# Tuning a minibinder against a LysR substrate-binding domain

The target is a LysR substrate-binding domain-containing protein from Alphaproteobacteria: MAAAPQLTLRLEAAPQERVLSGVADGAFDLGIVDHPPGHARLAAEHLGREELCLVLPAATEDGPVSFADLDARGFVAHPDGFAYADELFALNFPEAFKGADRLNVRAHVNQINQIPAPVAAGIGYTLLPRSGVEAYPGRDRLRIVTLPQSRHHDLWLIQRRGRVLPARVDAIAGQIRATAASLSGD

The starting design is a 66-residue minibinder: DDDDDDDFEDEDAAAEEFQRIAERLSRRSGDGGFDDEVWALFAKAFRYPFFAPGSKLAIVIRDDDD

The site is built around a target β-sheet. The binder's strand, residues 56–62, forms backbone hydrogen bonds with target T8–A14 on one side and target D29–I32 on the other. Binder helix 1 lies over target L11, while helix 2 meets the target helix bearing I172, I176 and L183.

All structures and binding changes here are computed predictions, not measurements. Each step is compared with the current lead, initially the starting design.

## Step 1: L25F

Binder L25, in helix 1, rests against target L11. Replacing it with phenylalanine is predicted to weaken binding. F25 finds no consistent partner, and the backbone bond between binder G30 and target L7 disappears. The rigid ring probably fits this space less well than leucine. The starting design stays in place.

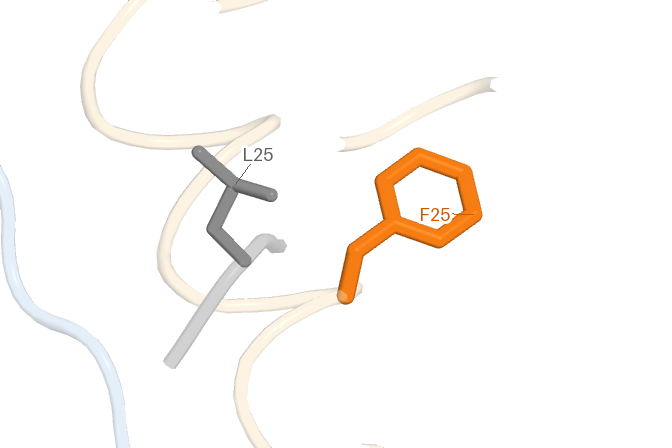
L25F, with no target residue near enough to draw; close-ups show old side chains in gray, new ones in orange and target residues in blue. Each close-up shows one of several predicted models, with close polar atoms joined by dashes; the text goes by what most predictions agree on, which may be fewer bonds.

## Step 2: F51A and D64P

Binder F51, in helix 2, contacts target I112, and D64, in the tail, makes a backbone bond with target Q6. With both mutations, the modelled interaction gets stronger.

A51 only grazes target S131 and G132, P64 leans on target Q6, and binder S29 gains a hydrogen bond to the backbone of target L9. Removing bulk or stiffening the tail may help the binder settle, but the effects cannot be separated. This variant becomes the current lead.

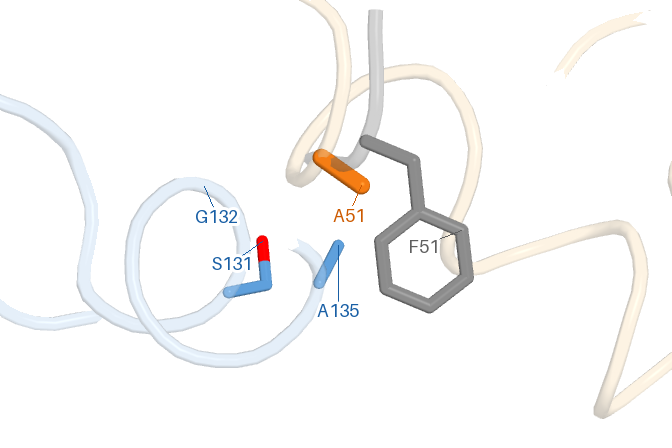
F51A beside target S131, G132 and A135.

## Step 3: A22T and F50Y

Binder A22, in helix 1, lightly touches target L11, while F50, in helix 2, sits against target E50, S131 and L155. The result is a large predicted loss, and the pair is dropped.

T22 remains marginal, and Y50 has no lasting contact. Tyrosine's hydroxyl may be hard to accommodate near target L155, though A22T could contribute.

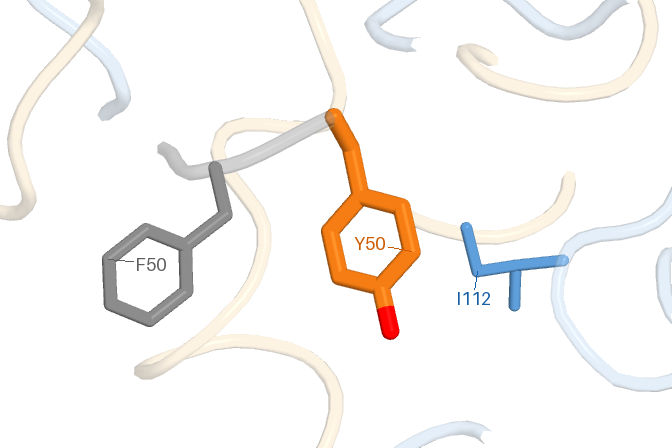
F50Y with target I112.

## Step 4: V60E

Binder V60, in the strand, bonds to the backbone of target R10 and lies against target F28. Glutamate here is expected to hurt.

E60 keeps these interactions and even adds a salt bridge to target R10. Valine's branched, nonpolar side chain favors strands and suits an aromatic neighbor, which likely outweighs an exposed charge pair. The lead keeps V60.

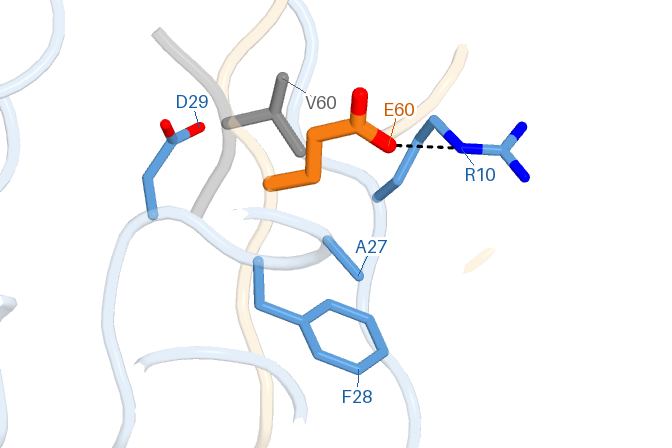
V60E among target R10, A27, F28 and D29.

## Step 5: F50Q

Binder F50, which contacts target E50, S131 and L155, now changes alone. The variant is predicted to bind far more weakly and is discarded.

Q50 gives up those partners for target I112. Both replacements tried here add polarity, suggesting that this spot prefers a purely nonpolar ring.

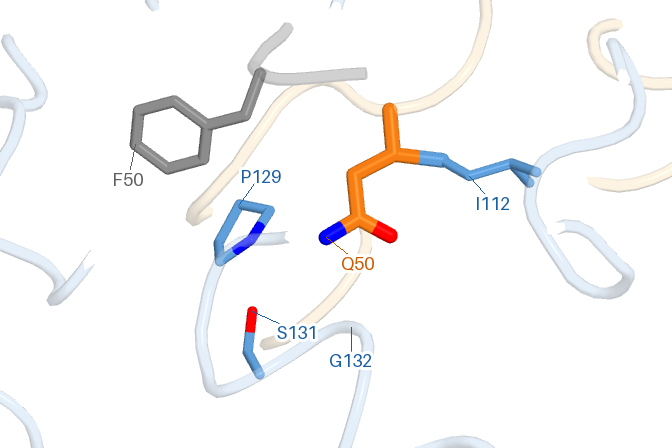
F50Q near target I112, P129, S131 and G132.

## Step 6: S55R

Binder S55, at the start of the strand, just brushes target A14. Arginine brings a predicted gain and is carried forward.

R55 lightly touches target A14 and P15, without a salt bridge. Elsewhere, binder I61 leaves target L7 and gains target A173 and I176. The binder may be seated better, but the slight local contacts do not explain why.

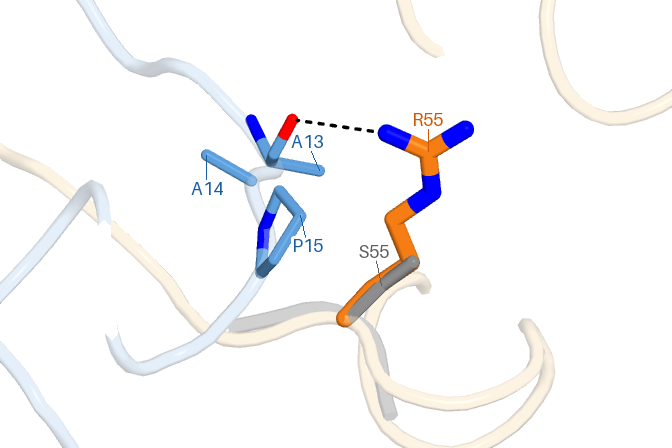
S55R alongside target A13, A14 and P15.

## Step 7: V60E and R62I

In the binder strand, V60 contacts target R10 and F28, while R62 bonds to the backbone of target T8 and lies near the like-charged target R10. Changing both is predicted to be highly damaging, so the lead stands.

E60 forms its salt bridge but loses target F28, and I62 rests against target R10. Binder W39, F42 and I59 each lose contact with the target helix. Better charge matching apparently cannot offset poorer packing.

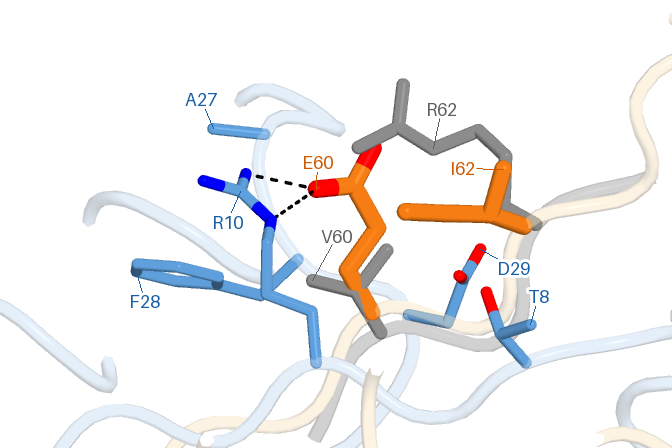
V60E and R62I with target T8, R10, F28 and D29.

## Step 8: A43S, K44R and V60E

In binder helix 2, A43 touches target L183 and K44 has no regular partner; strand residue V60 meets target R10 and F28. The modelled interaction gets much weaker, and the set is rejected.

S43 loses target L183, R44 stays free, and E60 again pairs with target R10. Serine's polarity may compound the cost of V60E.

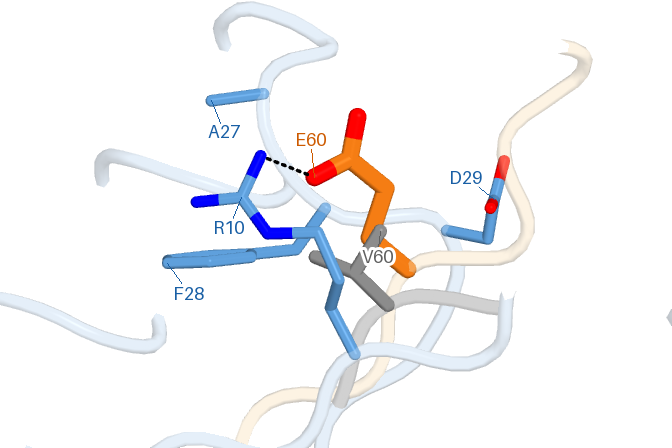
V60E next to target R10, A27, F28 and D29.

## Step 9: S26V, W39L and R47I

Binder S26, in helix 1, skims target T8–R10. In helix 2, W39 covers target Q175, I176 and T179, and R47 contacts target I112. The predicted loss is severe, leaving the lead unchanged.

No reliable bound arrangement emerges, so new contacts cannot be read. Losing tryptophan's broad surface is a plausible but unisolated cause.

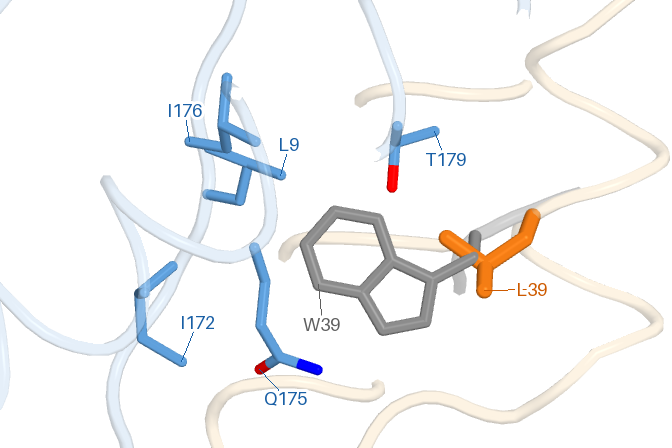
W39L overlaid on the lead's pose, with target L9, I172, Q175, I176 and T179.

## Step 10: Q19A and S26V

In binder helix 1, Q19 has no persistent target contact and S26 is at the fringe of target T8–R10. Together these mutations are expected to hurt considerably, and the variant is set aside.

V26 settles against target T8 and R10, while A19 touches nothing consistently. Binder W39 loses target I176, and binder A43 loses target L183. The mutated residues' own contacts do not account for this.

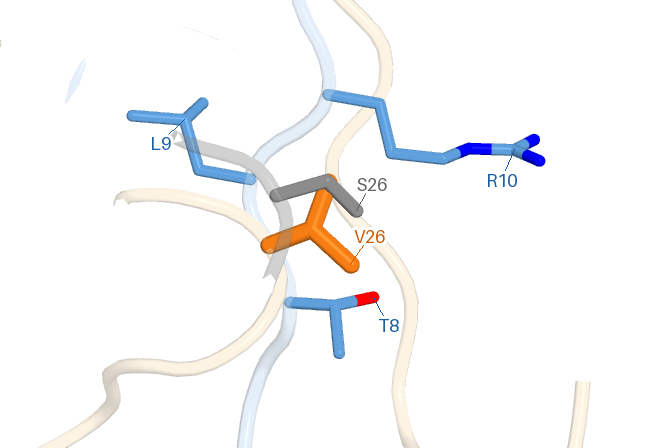
S26V beside target T8, L9 and R10.

## Step 11: S26V, K44R and A52M

Binder S26 grazes target T8–R10, K44 has no partner, and A52, in the loop before the strand, scarcely reaches target D80. This combination is predicted to bind more tightly and becomes the current lead.

V26 again meets target T8 and R10, M52 reaches target I112, and R44 remains unengaged. Added nonpolar packing probably helps, though no mutation is isolated. S26V and K44R both appeared in rejected variants, so a mutation should not be judged by one combination.

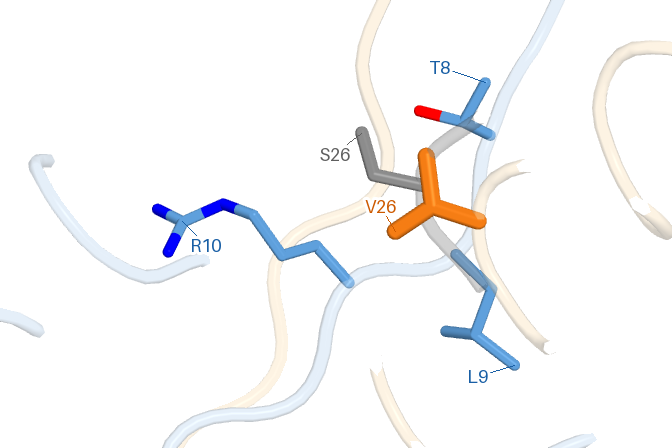
S26V with target T8, L9 and R10.

## Step 12: Y48L and A58F

Binder Y48, in helix 2, contacts target I112. Strand residue A58 bonds to the backbone of target E12 and nestles against target V19 and F28. A large predicted loss follows, and neither mutation is kept.

The binder's placement becomes uncertain. Phenylalanine may overfill alanine's space, although Y48L could also matter.

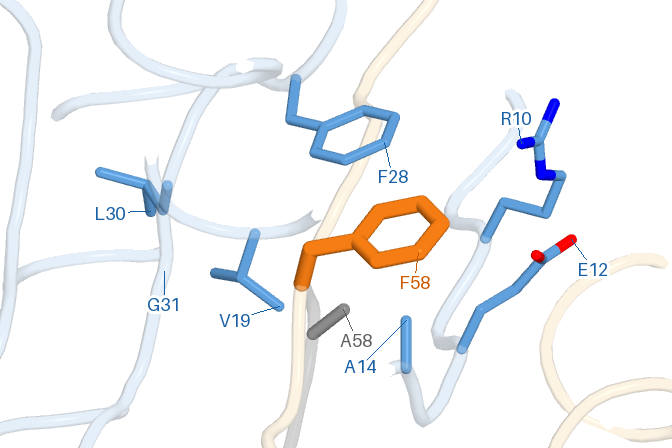
A58F among target R10, E12, V19, F28 and L30.

## Step 13: E11F

Binder E11, in helix 1, makes only glancing contact with target N110. Phenylalanine is predicted to be very damaging, so E11 stays.

There is no dependable model of the complex. Perhaps this peripheral position needs a polar side chain, but the contacts offer no explanation.

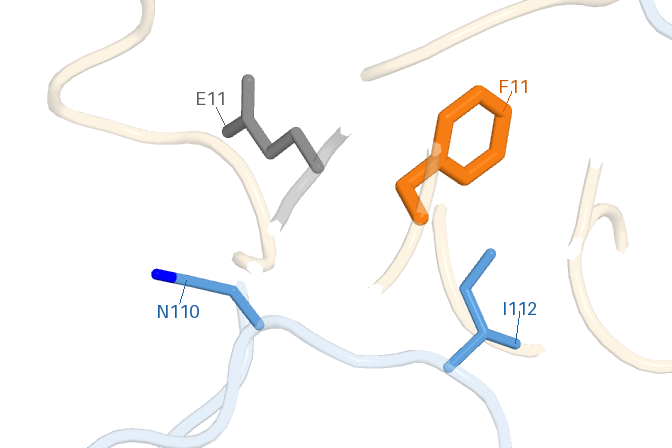
E11F overlaid on the lead's pose, near target N110 and I112.

## Step 14: E11F, A22S and E23R

In binder helix 1, E11 brushes target N110, A22 brushes target L11, and E23 has no steady partner. Predicted binding is far weaker, and the lead holds.

Again the binder cannot be placed with confidence. E11F alone could account for this, so little is learned about its companions.

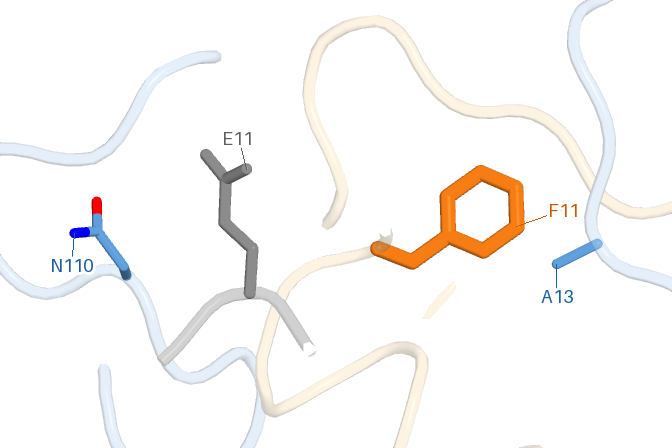
E11F overlaid on the lead's pose, near target A13 and N110.

## Step 15: D6T, E11F and Q19A

Binder D6, in the N-terminal loop, and Q19 lack regular target contacts, while E11 lies at the edge of target N110. The modelled interaction weakens sharply, and these mutations are dropped.

A bound arrangement is obtained, but none of the new side chains engages the target consistently. Binder W39 loses target I176, and binder F42 loses target A180. E11F remains the likeliest cause.

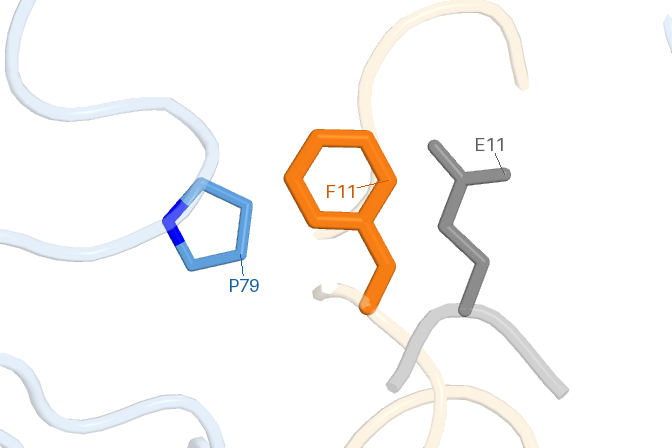
E11F with target P79.

## The resulting design

The best design comes from step 11 and carries S26V, K44R, F51A, A52M, S55R and D64P. Its interface is confidently modelled, and it is predicted to bind far more tightly than the start.

Its sequence is: DDDDDDDFEDEDAAAEEFQRIAERLVRRSGDGGFDDEVWALFARAFRYPFAMPGRKLAIVIRDPDD

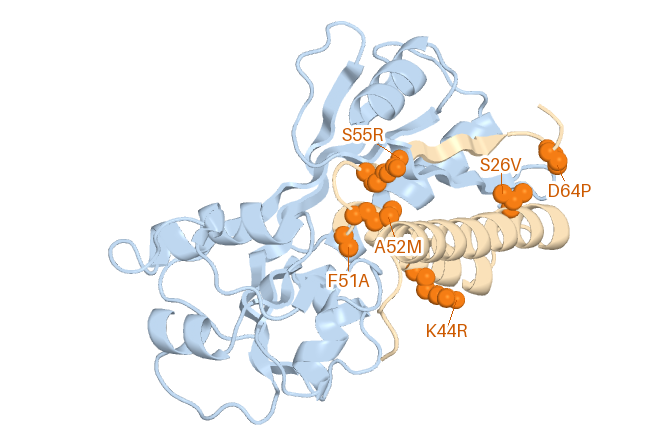
The final complex, with the target pale blue, the binder pale orange and side chains that differ from the start as orange spheres.

## What this target wants

The predictions favor a binder strand hydrogen-bonded to target T8–A14 and D29–I32. Along it, binder L57, I59 and I61 supply nonpolar packing, K56 pairs with target D34, and small A58 and branched V60 face target F28. Arginine is favored over serine at binder position 55.

Around the strand, the modelled interface rests on hydrophobic side chains. Binder F18 and L25 cover target L11; binder F34, W39, F42 and F46 line the target helix from I172 to L183; and binder F50 meets target I32 and L155. Binder V26 and M52 extend this packing, though they are favored only as part of a combination.

The predictions argue against phenylalanine at binder positions 11 and 25, added polarity at 50, and glutamate at 60, despite its salt bridge. With less certainty, they also discourage shrinking binder W39, enlarging A58, making A43 polar or trimming Q19.